# Side-chain chemistry at a nanobody interface with a putative addiction module antidote protein

The site on this target, a putative addiction module antidote protein from Gammaproteobacteria, posed a problem of mixed chemistry. Aromatic and aliphatic side chains lay among acidic ones, spread over helices and an N-terminal loop. A binder had to cover nonpolar surface without stranding the polar groups beside it.

Target sequence: MKTQQFDVSKYLDNDEMIAEYLKVAIEENDMSYFMLALGNVAKAKGMTQIAKDTGLGRESLYKAISGASQPKLDTVSKILNAIGLSLDIKQGSVSH

Starting nanobody sequence: EVQLVESGGGLVQAGGSLRLSCVASGITGNLLFMAWYRQPPGNERDWVATIELFLKFYADSVKGRFTVSRDNAKNTLYLQMNSLEPEDTATYYCWDEYRKIWGQGTLVTVSS

Predicted starting complex, target first:
């Protein structure tokens, strides 16, 4: 009997939930956490399809979403576009 | 060195409650992708609960009885266990999905 293991990607099947999930992850000011969250979303959407849509090799995609690397902004943008999202610039708080 | 240390286990009678803690040391940043697993005597390690960002998930066997939470200021993950049953007897482990590390475990024994 195999150990029961949890896979959050099986629950990421709603585009609005996915967007909120990634928004909360990026607000933590640690790109590694964001990439782990993005990896869970990529797994939910299908790694083979994401690799095809982004033009990345599967190995390169895996490394980008592992949380242990810091991928290029272009790579992050391509993965987001492949899942129907895009980067946006929001004015932050300014301290004087 | 990053370490996870569980505590709060012990002997409790059926129907009782315990709160487990998992304290992380040697880390920078938050405990955003965490889980609890348990290993009953003579069995394999099974998933219990997960907290990822704002999302919480539970195994069917513990829904409504267990609550996972965290306190980022204290780098601590919690598992509140209510209405304990003898089948909840196990060594409980915390798991950090981001850092890929296990804690050492804390034994919970539920007597009838």
């Amino acid at each position: 009997m195999k150990t029961q293991q949890f896979d959050v990607s099986k629950y990421l099947d709603n585009d609005e939930m996915i967007a909120e999930y990634l928004k909360v992850a990026i607000e933590e000011n640690d790109m590694s956490y964001f990439m782990l969250a993005l990896g869970n979303v990529a797994k939910a959407k299908g790694m083979t399809q994401i690799a095809k849509d982004t033009g990345l090799g599967r190995e390169s995609l895996y490394k980008a979403i592992s949380g242990a690397s810091q991928p290029k902004l272009d790579t992050v943008s391509k993965i987001l576009n492949a899942i129907g999202l895009s980067l946006d610039i929001k004015q932050g708080s300014v301290s004087h | 060195e990053v370490q996870l240390v569980e505590s709060g286990g012990g002997l409790v009678q059926a129907g009782g409650s315990l709160r487990l803690s998992c304290v992380a040391s040697g880390i920078t940043g938050n405990l955003l992708f965490m889980a609890w697993y348990r290993q009953p005597p003579g069995n394999e390690r099974d998933w219990v609960a997960t907290i990822e960002l704002f999302l919480k998930f539970y195994a069917d066997s513990v829904k409504g009885r267990f609550t996972v939470s965290r306190d980022n200021a204290k780098n601590t993950l919690y598992l509140q266990m209510n209405s304990l049953e003898p089948e909840d007897t196990a060594t409980y482990y915390c798991w950090d999905e981001y850092r890929k590390i296990w804690g050492q475990g804390t034994l919970v024994t539920v007597s009838s």

All structures and binding changes described here were computational predictions, not experimental observations. Each step was compared with the working design, the best obtained up to that point. Numbering is sequential along each chain rather than by an antibody convention, and residues belong to the binder unless assigned to the target.

## Phe33→Gly

Phe33→Gly had no predicted consequence for complex formation and was not retained. The CDR1 ring had rested on target Tyr33, Leu36 and Ala37, whereas glycine made no lasting contact. Glu52 and Leu53 gained contacts with target Tyr33, perhaps compensating.

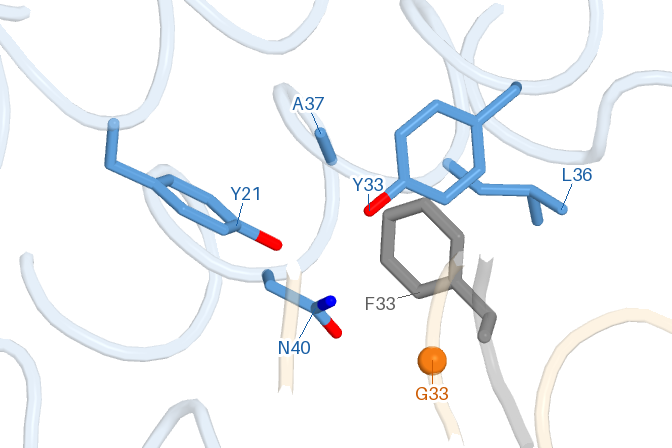
Phe33→Gly near target Tyr33, Leu36 and Ala37, with the old side chain gray, the new orange and target residues blue. Here and below, any dashes link polar atoms that lie close in one sampled model; the description keeps to bonds found in a majority of the models.

## Asn30→Arg

According to the model, Asn30→Arg probably left recognition intact, and it was set aside. A CDR1 hydrogen bond to target Glu28 became a salt bridge, which may have been too solvent-exposed to add much.

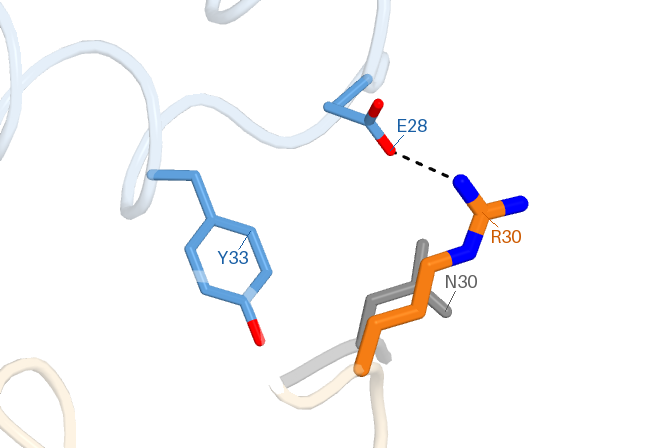
Asn30→Arg beside target Glu28 and Tyr33.

## Leu55→Val and Arg99→Ser

With Leu55→Val and Arg99→Ser, predicted binding worsened, and the pair was rejected. Leu55 in CDR2 had touched target Tyr21, and Arg99 in CDR3 had hydrogen-bonded to target Tyr33. Shorter side chains might have fallen short of both, but no reliable pose emerged.

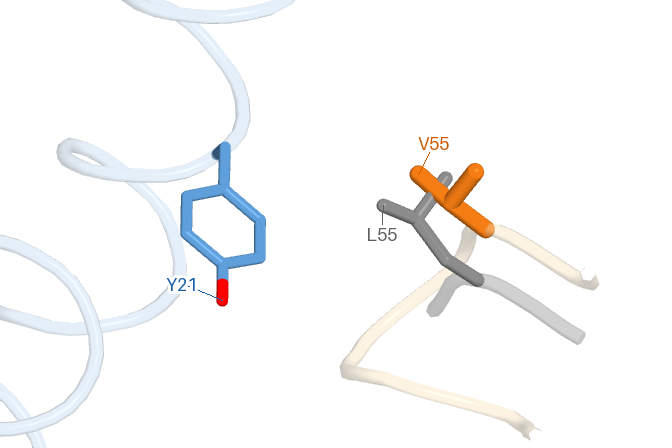
Leu55→Val beside target Tyr21.

## Asn30→Arg and Phe57→Leu

Asn30→Arg with Phe57→Leu was likely neutral for binding, so the working design stood. The salt bridge returned, while Leu57 in CDR2 kept target Phe6 and Tyr11 but lost Val8. A smaller hydrophobe apparently sufficed here.

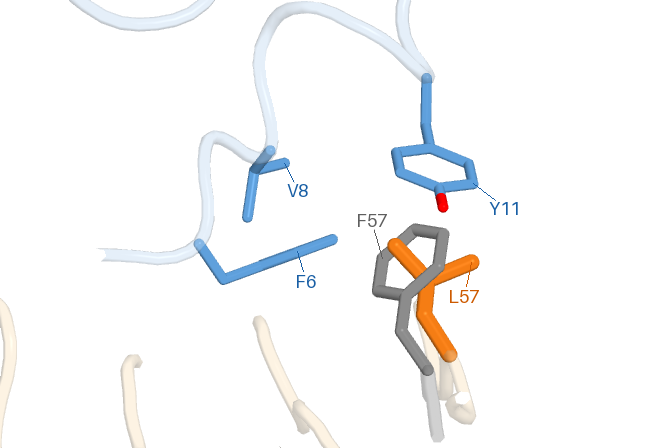
Phe57→Leu near target Phe6, Val8 and Tyr11.

## Leu53→Gln and Phe54→Tyr

After Leu53→Gln and Phe54→Tyr in CDR2, the modelled interaction was about as strong, and neither was kept. Gln53 gave up target Ala25 but hydrogen-bonded to target Tyr33 and the backbone of Tyr21. Tyr54 retained target Glu20 and Val24 but lost Tyr21. The new polar bonds may have offset lost packing.

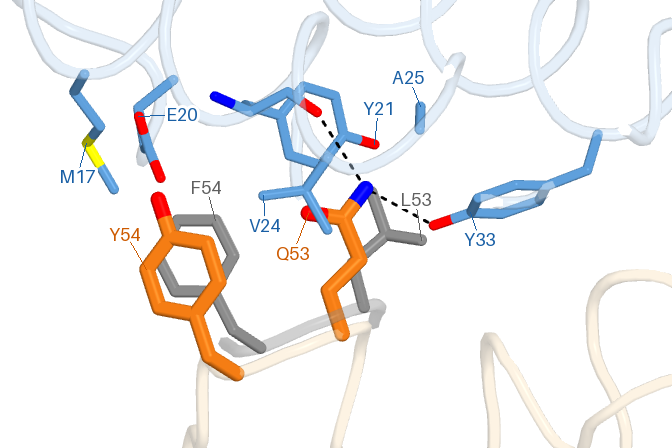
Leu53→Gln and Phe54→Tyr near target Glu20, Tyr21, Val24 and Tyr33.

## Leu32→Ala and Leu53→Trp

Carrying Leu32→Ala and Leu53→Trp, the binder was predicted to bind less well and was discarded. Leu32 in CDR1 had covered target Glu28 and Tyr33, and Leu53 target Tyr21, Val24 and Ala25. Without a dependable pose, lost coverage could not be distinguished from crowding.

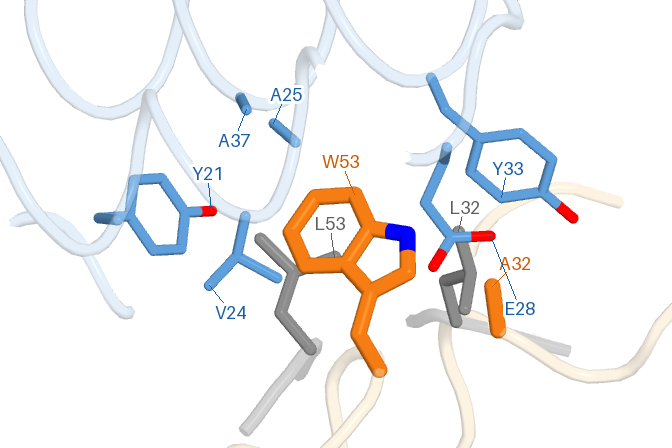
Leu32→Ala and Leu53→Trp near target Tyr21, Val24, Glu28 and Tyr33.

## Phe33→His

Phe33→His brought a predicted gain in complex formation and entered the working design. Histidine left the phenylalanine's partners and only grazed target Phe6 and Val8, while Glu52 gained a hydrogen bond to target Tyr33 and packing against both Tyr21 and Tyr33. A smaller, polar ring may have suited the neighbouring carboxylate, although glycine had allowed that bond without benefit.

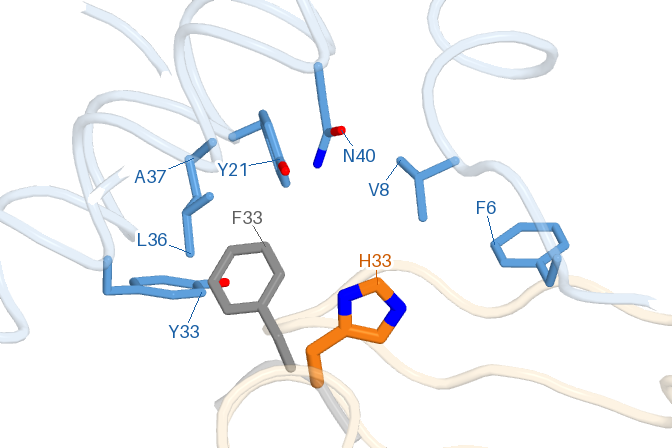
Phe33→His near target Phe6, Val8, Tyr33 and Leu36.

## Leu53→Ile

In the model, Leu53→Ile probably impaired recognition, and it was dropped. Leucine had fitted among target Tyr21, Val24, Ala25 and Tyr33. Its isomer could not be placed with confidence, suggesting that shape mattered beyond hydrophobicity.

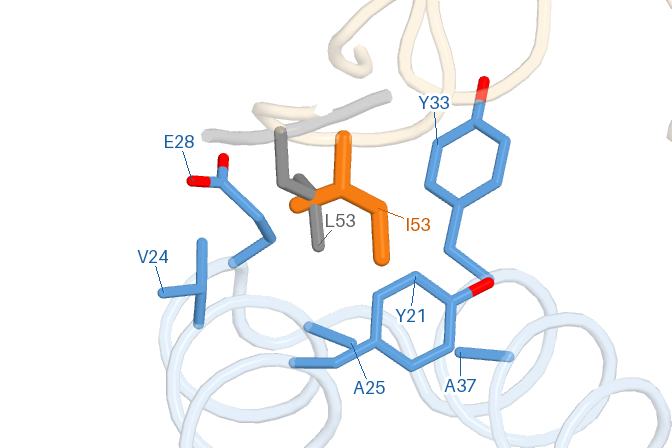
Leu53→Ile among target Tyr21, Val24, Ala25 and Tyr33.

## Asn30→Tyr and Glu52→Met

With Asn30→Tyr and Glu52→Met, computed binding became much worse, and both were rejected. Asn30 had hydrogen-bonded to target Glu28, and Glu52 in CDR2 to target Tyr21 and Tyr33. Methionine is a poor partner for tyrosine hydroxyls, a plausible cause, though the pose was uncertain and neither substitution was isolated.

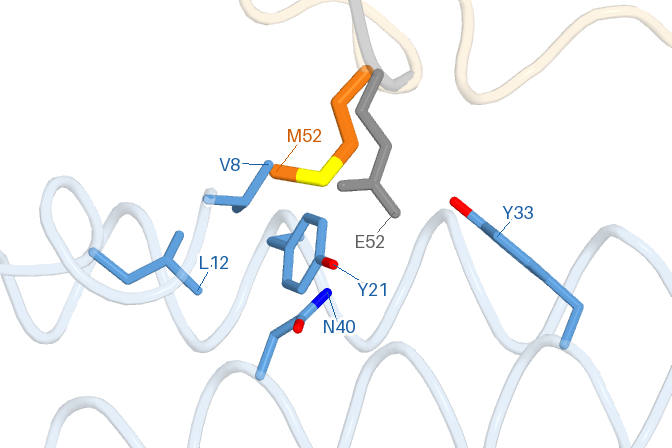
Glu52→Met laid onto the earlier design's pose, near target Tyr21 and Tyr33.

## Asn30→Arg and Phe57→Met

Asn30→Arg with Phe57→Met was expected to be neutral and was not adopted. Arginine again paired with target Glu28, and flexible methionine reached target Phe6, Val8 and Tyr11 as phenylalanine had. Framework Tyr37 lost its hydrogen bond to the backbone of target Phe6, while packing increased elsewhere.

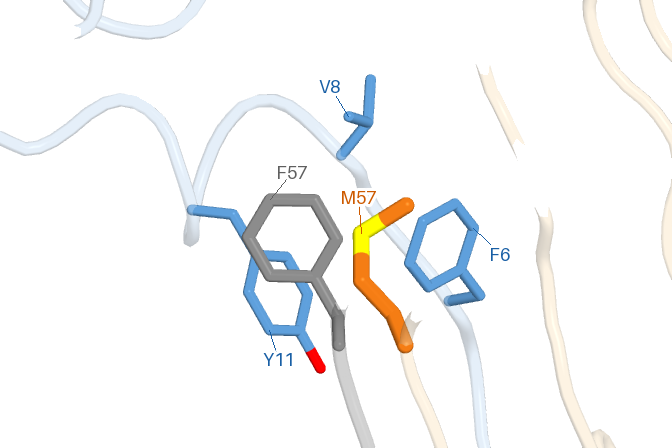
Phe57→Met near target Phe6, Val8 and Tyr11.

## Glu52→Asp and Tyr98→Leu

Glu52→Asp and Tyr98→Leu together reinforced the predicted interaction, and both were carried forward. The shorter acid preserved the hydrogen bonds to target Tyr21 and Tyr33, perhaps with less flexibility to surrender. In CDR3, Leu98 gave up the tyrosine's hydrogen bond and packing with target Asp30, kept Tyr33 and Leu36, and added Ser32. Their separate contributions remained unknown.

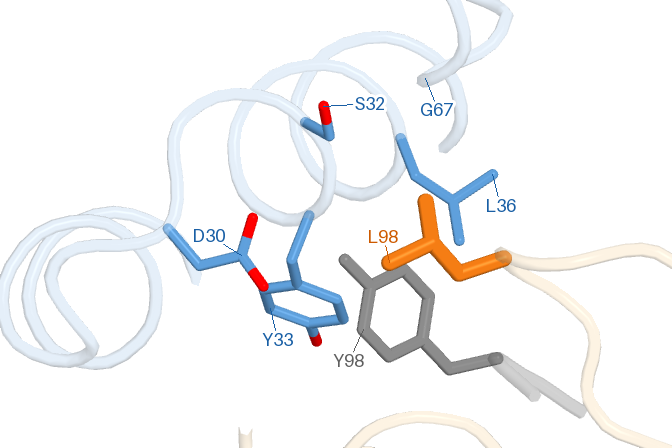
Tyr98→Leu near target Asp30, Ser32, Tyr33 and Leu36.

## Leu53→Val

Bearing Leu53→Val, the binder was predicted to bind like the working design, which kept leucine. Valine lost target Ala25 and Glu28 but held Tyr21, Val24 and Tyr33. The contacts did not explain why it was tolerated when isoleucine, in an earlier background, was not.

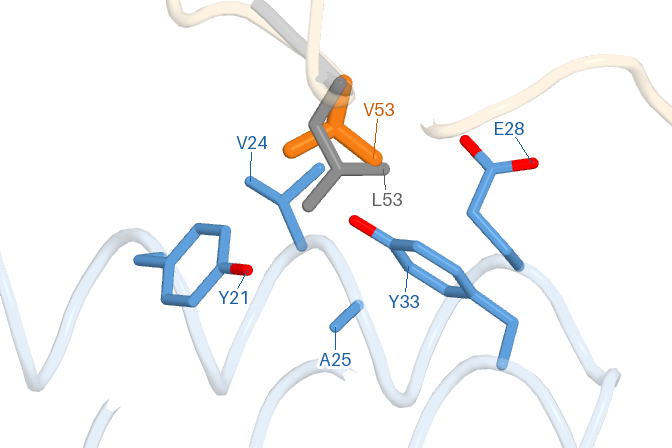
Leu53→Val among target Tyr21, Val24, Ala25 and Tyr33.

## Thr50→Asn and Asp52→Ser

Thr50→Asn with Asp52→Ser caused a large predicted loss and was abandoned. Thr50 in CDR2 had rested on target Phe6, a less natural partner for an amide, and serine was probably too short to bridge target Tyr21 and Tyr33. No trustworthy pose was available to test either explanation.

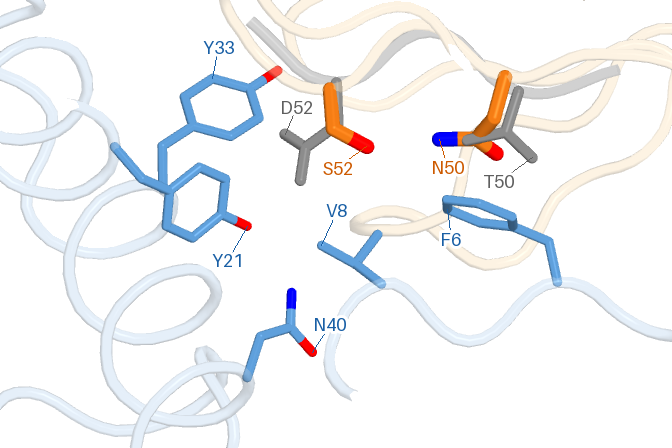
Thr50→Asn and Asp52→Ser near target Phe6, Tyr21 and Tyr33.

## Leu32→Trp and Lys56→Ile

By the model's account, Leu32→Trp with Lys56→Ile probably enhanced recognition, and both joined the working design. Tryptophan presented a broader face to the same target Glu28 and Tyr33. His33 gained target Leu36, while Asn30 lost its bond to target Glu28. Position 56 in CDR2 made no persistent contact before or after, but an indirect contribution could not be excluded.

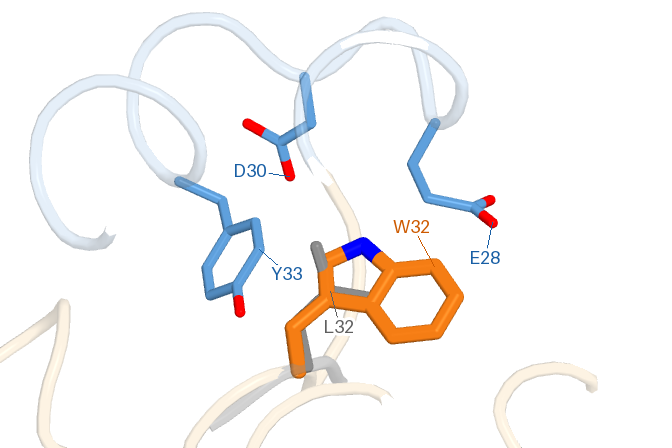
Leu32→Trp beside target Glu28, Asp30 and Tyr33.

## Phe54→Val and Glu97→Phe

With Phe54→Val and Glu97→Phe, predicted binding fell sharply, and neither was kept. Valine lost the ring's hold on target Glu20, Tyr21 and Val24. In CDR3, residue 97 moved from target Leu36 to Phe6, and Leu98 lost target Tyr33. Either disruption could have been responsible.

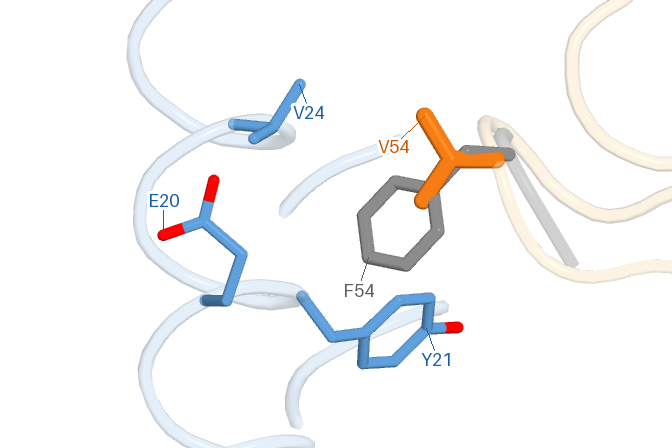
Phe54→Val near target Glu20, Tyr21 and Val24.

## His33→Gly

His33→Gly was likely very detrimental to binding and was rejected. Histidine had touched target Val8 and Leu36, whereas glycine merely brushed target Tyr33, and Phe57 also lost target Val8. Since glycine had matched phenylalanine at the outset, the cost presumably reflected histidine's particular fit in the altered interface.

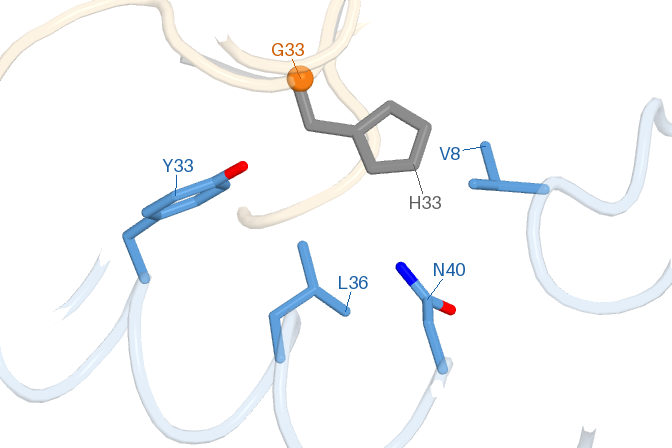
His33→Gly near target Val8, Tyr33 and Leu36.

## Trp32→Asn and Phe57→Val

Trp32→Asn and Phe57→Val severely undermined the modelled interaction and were discarded. Asn32 still met target Glu28 and Tyr33, but with a much smaller side chain. Val57 lost target Val8, and Tyr37 its bond to the backbone of target Phe6. Each loss had been tolerated before, so reduced coverage at both positions was a possible explanation.

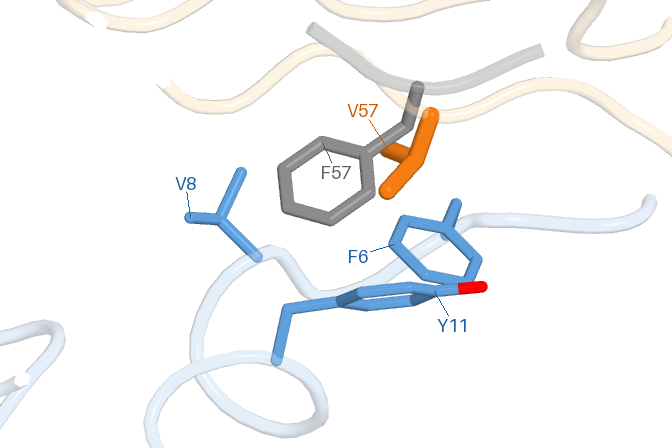
Phe57→Val near target Phe6, Val8 and Tyr11.

## Leu53→Val and Phe57→Met

Carrying Leu53→Val and Phe57→Met, the binder was expected to bind far worse and was not retained. No credible pose showed what became of the packing around target Tyr21 and Phe6. Both substitutions had appeared in neutral steps, so their combination or the changed background may have been responsible.

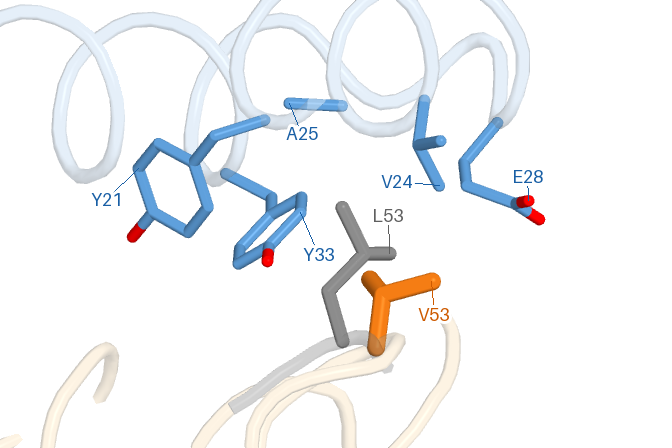
Leu53→Val near target Tyr21, Val24, Ala25 and Tyr33.

## Leu53→Trp

Leu53→Trp produced a large predicted loss in complex formation and was rejected. Tryptophan lay against target Val24 and Glu28, leaving Tyr21, Ala25 and Tyr33. The indole was probably too bulky for the space leucine had occupied.

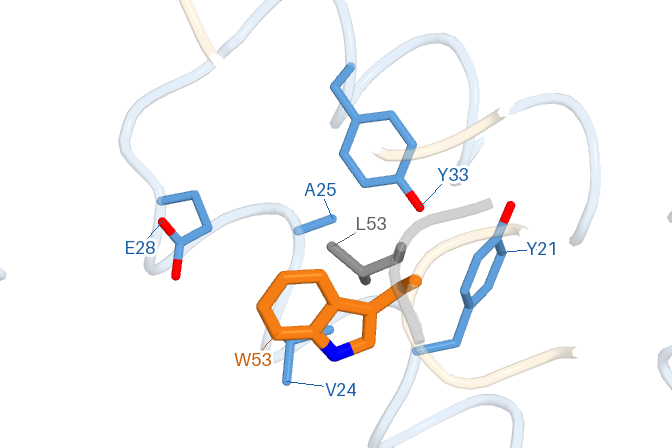
Leu53→Trp near target Tyr21, Val24, Glu28 and Tyr33.

## The final design and the preferences of the site

The best design combined Leu32→Trp, Phe33→His, Glu52→Asp, Lys56→Ile and Tyr98→Leu. It was predicted to bind far better than the starting nanobody, with a confidently modelled interface.

Final sequence: EVQLVESGGGLVQAGGSLRLSCVASGITGNLWHMAWYRQPPGNERDWVATIDLFLIFYADSVKGRFTVSRDNAKNTLYLQMNSLEPEDTATYYCWDELRKIWGQGTLVTVSS

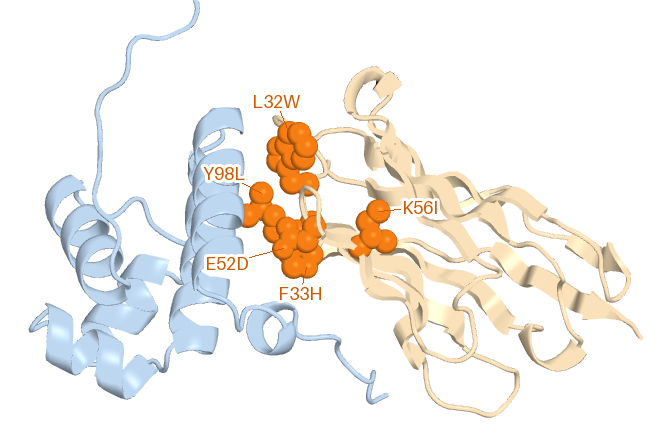
The final complex, with the target pale blue, the binder pale orange and side chains differing from the start as orange spheres.

The predictions favored an interface organized around target Tyr21 and Tyr33, with an acid at binder position 52 hydrogen-bonding to both and nonpolar side chains around it. These included a broad ring at 32, medium-sized leucines at 53, 55 and 98, and an aromatic at 54. Histidine was preferred at 33, between target Val8 and Leu36. The target's N-terminal stretch was covered by Thr50, a large hydrophobe at 57, and framework Tyr37, Arg45, Trp47 and Trp102.

The predictions disfavored tryptophan or isoleucine at 53, and glycine in place of His33. On the weaker evidence of paired substitutions, they also argued against removing the acid at 52, placing small residues at 32 or 54, or shrinking 53 and 57 together. A salt bridge from position 30 to target Glu28 offered no predicted advantage.